Biochemist: What surface does the nanobody cover on this bacterial HMA domain-containing protein?

Structural biologist: A face of beta strands, an adjoining loop and the end of the chain. Every structure and effect here is a model's prediction, plausible but unchecked by experiment.

Biochemist: The target sequence is: MDENCHIEPAQKNATVEERQTMDTVVLTVWGMGCPNCAARVRNSLLSLYGVIEAYVDHVFGMAQVVFNPELATVEALLLAVARAGNDGRHEYGAQLLR

The starting nanobody, numbered sequentially rather than by an antibody scheme, is: QVQLVESGGGSVQPGGSLRLSCVVSGYSVSTYNTGWFRQVPGKGLEWVSGIDGSNGNAYYADSVKGRFTISQDNAKNTVYLQMNSLKPEDTAMYYCAARDRRSPPRIENLYWGKGTQVTVSS

A model of the two together, with the target as the first chain:
Amino acid sequence: MDENCHIEPAQKNATVEERQTMDTVVLTVWGMGCPNCAARVRNSLLSLYGVIEAYVDHVFGMAQVVFNPELATVEALLLAVARAGNDGRHEYGAQLLR
Amino acid sequence: QVQLVESGGGSVQPGGSLRLSCVVSGYSVSTYNTGWFRQVPGKGLEWVSGIDGSNGNAYYADSVKGRFTISQDNAKNTVYLQMNSLKPEDTAMYYCAARDRRSPPRIENLYWGKGTQVTVSS
Repeated sequence: MDENCHIEPAQKNATVEERQTMDTVVLTVWGMGCPNCAARVRNSLLSLYGVIEAYVDHVFGMAQVVFNPELATVEALLLAVARAGNDGRHEYGAQLLR
Repeated sequence: QVQLVESGGGSVQPGGSLRLSCVVSGYSVSTYNTGWFRQVPGKGLEWVSGIDGSNGNAYYADSVKGRFTISQDNAKNTVYLQMNSLKPEDTAMYYCAARDRRSPPRIENLYWGKGTQVTVSS
């Protein structure tokens, strides 16, 4: 199998400010069909200032996000998921789980 | 009616072990994806582990990887979470949740148990 669908995982070194207050949320995430979709969503979440870590699983359809709630809102996290699909061929969405 | 019932919680000292069970009825565990979640009062929900019911592939949060093992017994229609090397930070209410593999992962498509308490303290 020579197909390369690899999405390079983003690396993020959170700043001192980002680490000052940390909370964790779980989002349900739909529209992900493969590991590359999970990587796109993860990379989009990590690109948001205030996000420290993100774990995304396409099988259950979820993302777990560690973030500074003084810097990023849950609404911003949901929008970051939607933005990962701005290729015109993917449509991702998310809801805050509980 | 779909029902999920957790059991096996309790109190244990750091370094100890517990096994949680999620016994389900109303569907076959082999056709659903099942996850374990936990919550500390006043904190958000945290995902712990998940299993693909069709092939048994297991997934773990980094905070529990190497210490927890999720497994499935199709004959008993039960999903287990074996928790070893428990830490005070693992203290939480633990919930199992499940979704039909064919349904989209939206909140309305998740079924939840009522939870079982795990307390790790010296």

Each step edits the current lead, initially this nanobody. What does Arg99Trp/Pro105Asp do?

Structural biologist: In CDR3, Arg99 hydrogen-bonds to the backbone of target Val59 and Phe60, while Pro105 rests against target Trp30 and Gly61. The variant is far less likely to bind, by the model, and has no reliable placement. Lost hydrogen bonds or lost packing could each be responsible.

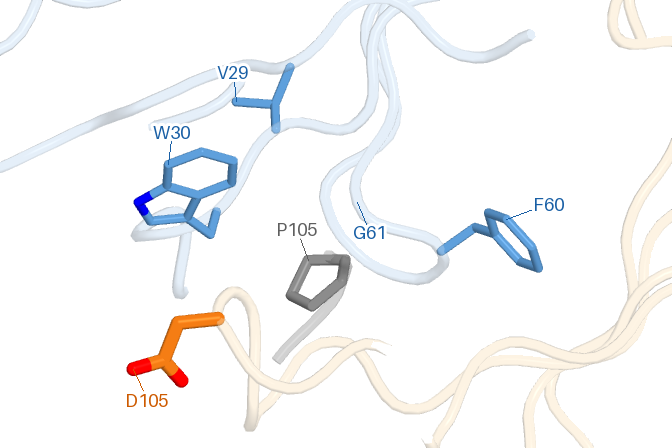
Pro105Asp laid onto the earlier pose near target Trp30 and Gly61, with the old side chain gray, the new one orange and target residues blue. The close-ups each come from a single predicted structure, whose polar contacts are dashed; the discussion ignores those that don't recur across predictions.

Biochemist: And Pro105Phe alone?

Structural biologist: This replaces the same contact with Trp30 and Gly61, and is predicted to destabilize the complex greatly. No trustworthy pose emerges. Proline is compact and restrains the backbone, so phenylalanine may both crowd the site and loosen the loop.

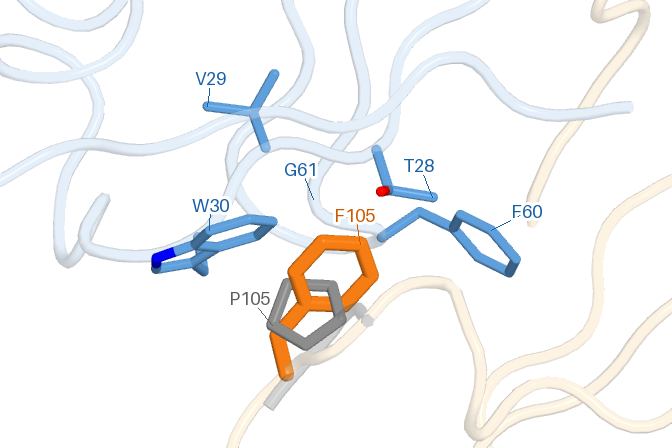
Pro105Phe laid onto the earlier pose near target Trp30, Phe60 and Gly61.

Biochemist: What about Arg106Glu/Ile107Pro?

Structural biologist: Arg106 lies against target Trp30. Ile107 packs with target Gln95 and Leu97, and its backbone hydrogen-bonds to Gln95. The pair is computed to be unfavorable. Glu106 only grazes target Thr28. Pro107 keeps the packing and adds Thr28, but loses the hydrogen bond, perhaps because proline has no backbone NH. A new bond from binder Gly44 to target Asp23 apparently cannot compensate.

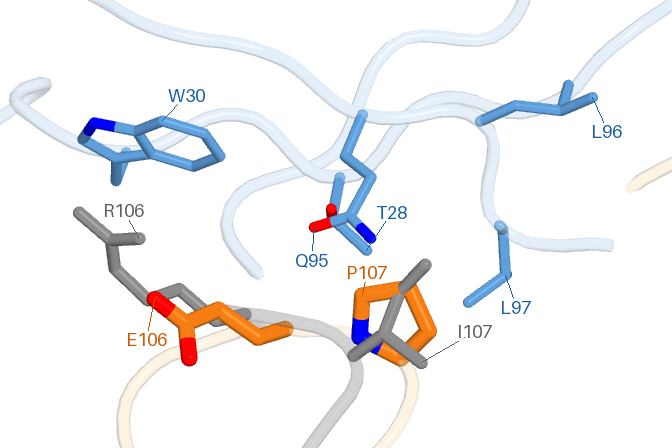
Arg106Glu/Ile107Pro with target Thr28, Trp30, Gln95 and Leu97.

Biochemist: Next along CDR3, Glu108Phe?

Structural biologist: Glu108 just brushes target Gln95. The variant is predicted to bind much more weakly, with no dependable pose. So faint a contact doesn't explain that; the ring might disturb the loop's shape.

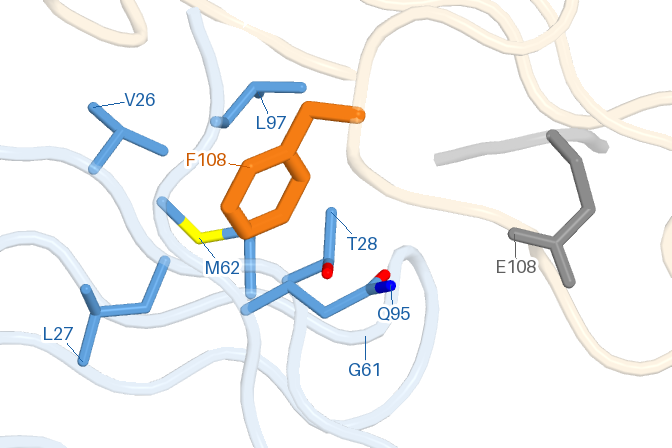
Glu108Phe laid onto the earlier pose near target Thr28, Gln95 and Leu97.

Biochemist: How about Ala97Phe?

Structural biologist: The binder's Ala97, at the base of CDR3, has a faint contact with target Phe60. Predicted binding is about unchanged, and the starting design stays. The new ring packs against target Phe60 and Met62, but binder Phe37 shifts from Phe60 to target Val26 and Met62, and Arg99 loses its bond to Phe60. Gains and losses seem to cancel.

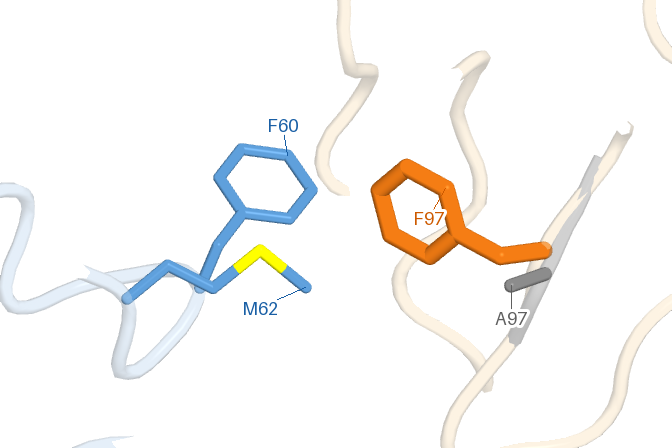
Ala97Phe with target Phe60 and Met62.

Biochemist: And Tyr59Glu/Arg106Asn?

Structural biologist: The binder's Tyr59, in CDR2, leans on the target's Val59, and Arg106 on Trp30. Together the edits are computed to be strongly unfavorable. Glu59 skims target Asp57, where like charges may repel, and Asn106 makes only glancing contact with Thr28, Trp30 and Gln95. Their shares can't be separated.

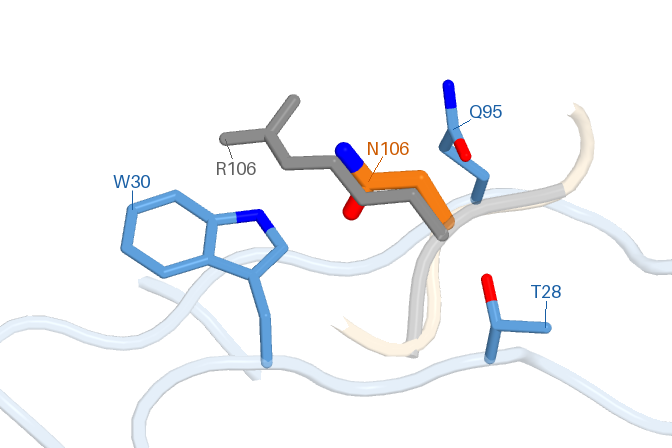
Arg106Asn with target Thr28, Trp30 and Gln95.

Biochemist: What does Arg106Leu do by itself?

Structural biologist: It replaces the long side chain lying on Trp30, and the model makes this variant less likely to bind. Leucine hardly reaches Thr28, Trp30 or Gln95, suggesting that reach or shape matters here more than hydrophobicity.

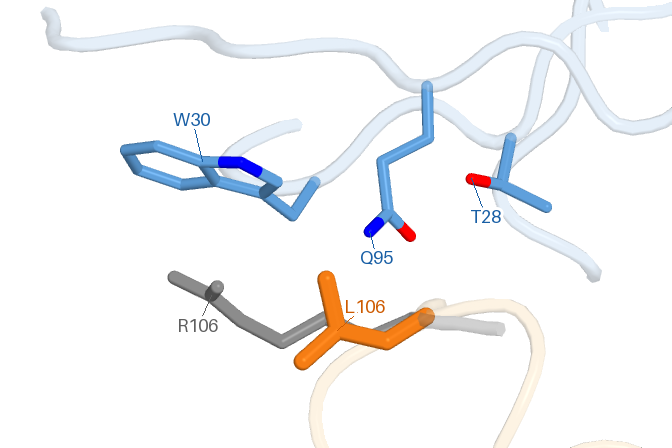
Arg106Leu with target Thr28, Trp30 and Gln95.

Biochemist: Then Asn33Asp/Arg106Pro?

Structural biologist: Asn33, in CDR1, hydrogen-bonds to the backbone of target Val59, and Arg106 again supplies the Trp30 contact. A large destabilization is predicted, with no credible pose. Aspartate cannot donate a hydrogen bond as asparagine can, and proline may distort CDR3; either could contribute.

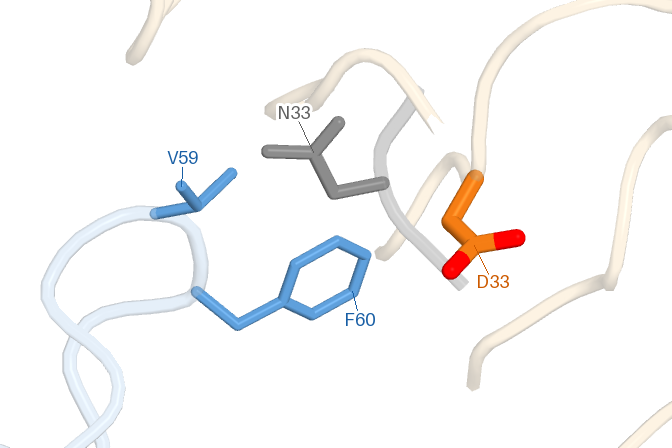
Asn33Asp with target Val59 and Phe60.

Biochemist: What about Gly35Leu/Leu110Asp?

Structural biologist: Gly35 in CDR1 scarcely meets target Phe60, while Leu110 in CDR3 packs against target Leu97. The pair is computed to be roughly neutral and isn't kept. Leu35 gains packing on Phe60, Asp110 nearly loses Leu97, and Arg99 swaps its bond to target Val59 for bonds to Thr28 and Gly61. It looks like a trade of hydrophobic contacts.

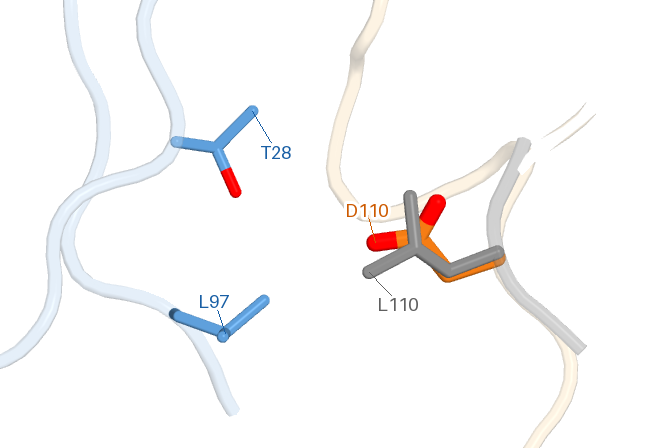
Leu110Asp with target Thr28 and Leu97.

Biochemist: And Thr34Arg?

Structural biologist: Thr34, in CDR1, is only marginally in contact with target Phe60. Weaker binding is predicted. Arginine touches Phe60 just as lightly, so the contacts leave this unexplained.

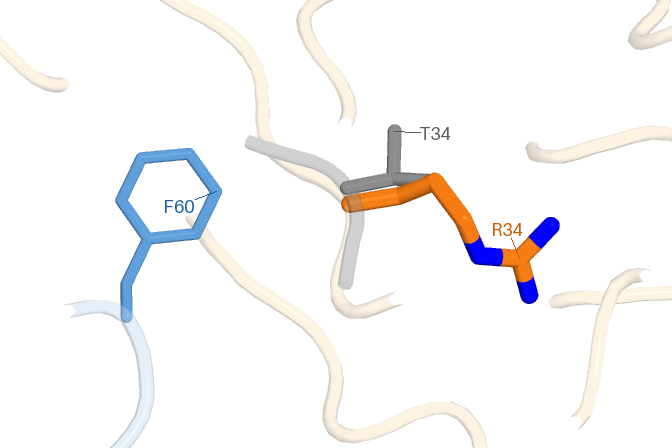
Thr34Arg with target Phe60.

Biochemist: How does Asp52Ser/Pro105Lys fare?

Structural biologist: Asp52 in CDR2 sits against target Val59, and Pro105 against Trp30 and Gly61. These edits are predicted to destabilize the complex. Ser52 barely reaches Val59, and Lys105 barely reaches Trp30. Arg99 rearranges its bonds, and Ile107 loses both its Gln95 hydrogen bond and its Leu97 packing. CDR3 may shift without the proline, though serine could contribute.

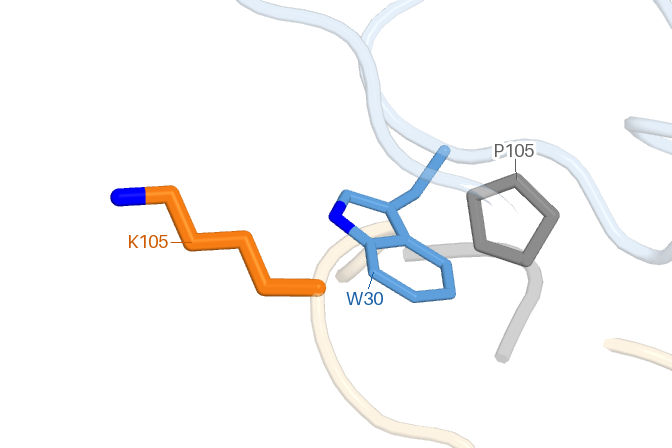
Pro105Lys beside target Trp30, with the old binder laid onto the new pose.

Biochemist: And Pro105Arg alone?

Structural biologist: Again the ring against Trp30 and Gly61 goes. By the model, binding becomes far less likely, and the placement is uncertain. Acidic, aromatic and basic replacements all accompany losses, which points to proline's own shape and rigidity.

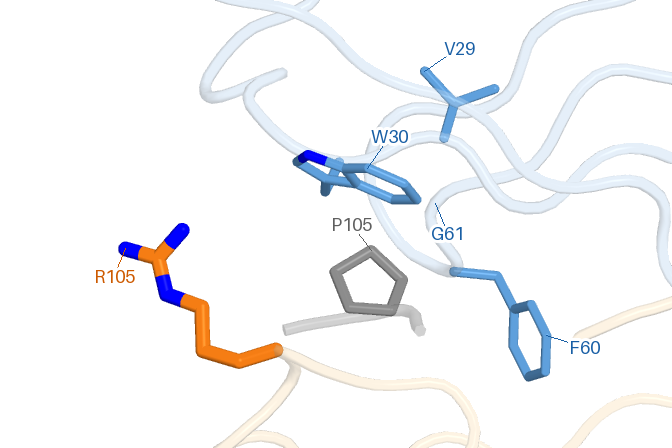
Pro105Arg laid onto the earlier pose near target Trp30, Phe60 and Gly61.

Biochemist: What about Tyr59Val?

Structural biologist: The binder's tyrosine packs against the target's Val59. This edit is predicted to tighten binding, and the variant becomes the current lead. The new valine lightly touches target Tyr55 and Asp57, and binder Asp52 loses its packing on target Val59. Contacts don't explain the gain. A smaller, uncharged side chain may let the surfaces settle together, without the repulsion glutamate might bring.

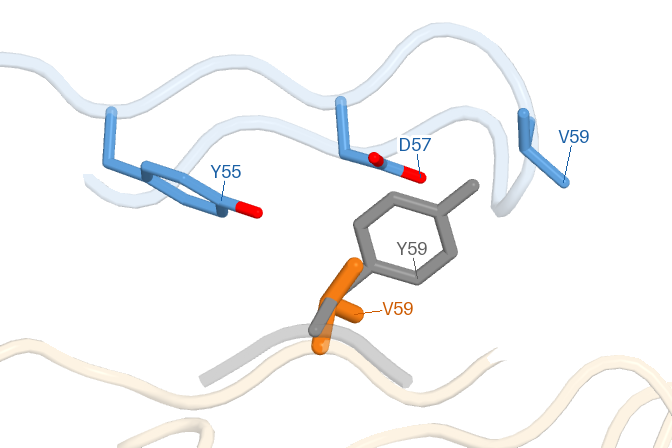
Tyr59Val in the binder, with target Tyr55, Asp57 and Val59.

Biochemist: On that background, Arg106Gln/Leu110Val?

Structural biologist: Arg106 rests on target Trp30, and Leu110 on target Leu97. The pair is computed to be favorable and joins Tyr59Val in the current lead. Both contacts survive. Glutamine may offer the reach that asparagine and leucine lack, without glutamate's charge, while valine keeps a hydrophobic surface against Leu97. Neither edit can be credited alone.

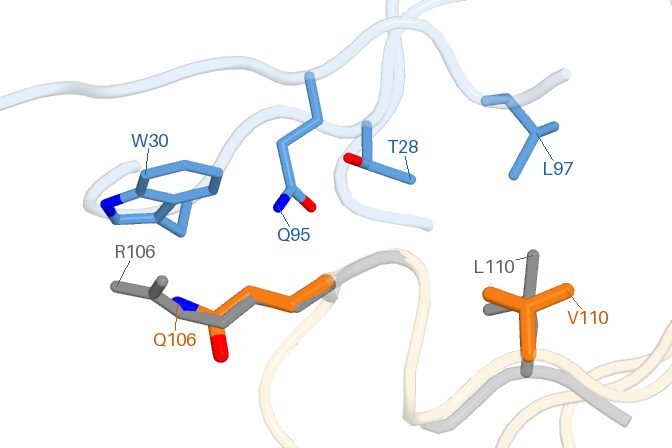
Arg106Gln/Leu110Val with target Trp30 and Leu97.

Biochemist: And Asp52Tyr/Val59Ala in the binder?

Structural biologist: In the current lead, Asp52 grazes target Phe60, and the binder's Val59 now packs against that ring. Much weaker binding is predicted, without a convincing pose, so the lead stands. Tyrosine may crowd the target's loop, or alanine may be too small to support Phe60.

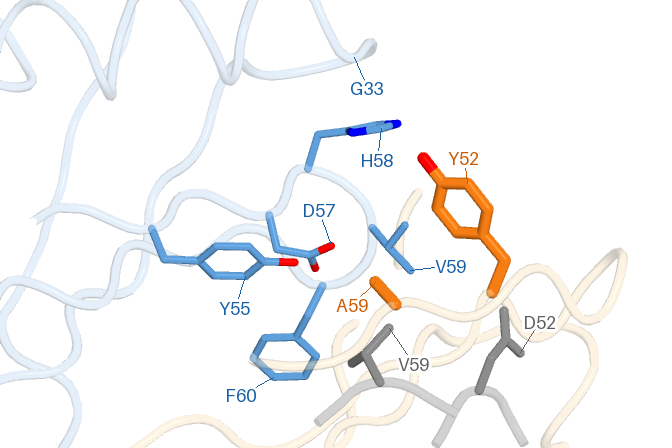
Asp52Tyr/Val59Ala in the binder, with target Asp57, Val59 and Phe60.

Biochemist: What does Asn33His do?

Structural biologist: In the current lead, Asn33 packs against target Phe60 but no longer hydrogen-bonds to target Val59. The edit is predicted to stabilize the complex and is kept. Histidine retains the packing and restores the bond to the Val59 backbone. Its ring can donate a hydrogen bond while lying against an aromatic neighbor, which probably suits this spot.

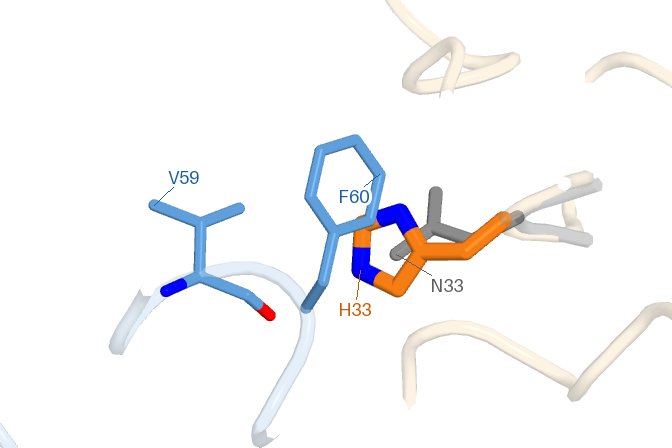
Asn33His with target Val59 and Phe60.

Biochemist: Which design is best overall?

Structural biologist: The one carrying Asn33His/Tyr59Val/Arg106Gln/Leu110Val. The model places it confidently and finds it far more likely to bind than the start.

Its sequence is: QVQLVESGGGSVQPGGSLRLSCVVSGYSVSTYHTGWFRQVPGKGLEWVSGIDGSNGNAVYADSVKGRFTISQDNAKNTVYLQMNSLKPEDTAMYYCAARDRRSPPQIENVYWGKGTQVTVSS

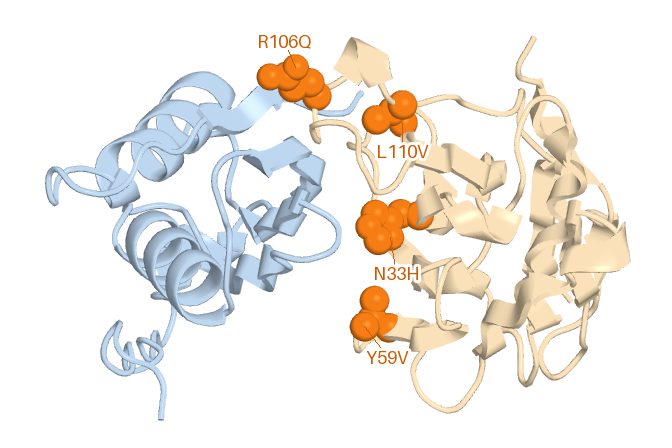
The final complex, with the target pale blue, the binder pale orange and side chains differing from the start as orange spheres.

Biochemist: So what does this target want from a binder?

Structural biologist: The predictions favor hydrogen-bond donors for the backbone of target Val59 and Phe60, supplied by His33 and Arg99, with histidine and the binder's Val59 packing against Phe60. At target Trp30 they favor compact, rigid Pro105, with glutamine as a suitable neighbor at 106. Target Leu97 draws a hydrophobic cluster of binder Phe37, Leu45, Ile107, Val110 and Trp112, and Ile107 also offers its backbone to target Gln95. Framework Trp47 covers target Tyr55 and Met62 and bonds to Gln64, although no step tests it.

In the binder, the predictions argue against replacing Pro105, and against leucine at 106, phenylalanine at 108 or arginine at 34. Acidic residues at 33, 59 and 106, proline at 106 or 107, and tyrosine at 52 are suspect too, but appear only in paired edits. Extra bulk against target Phe60, from binder position 35 or 97, brings no net predicted gain in these variants.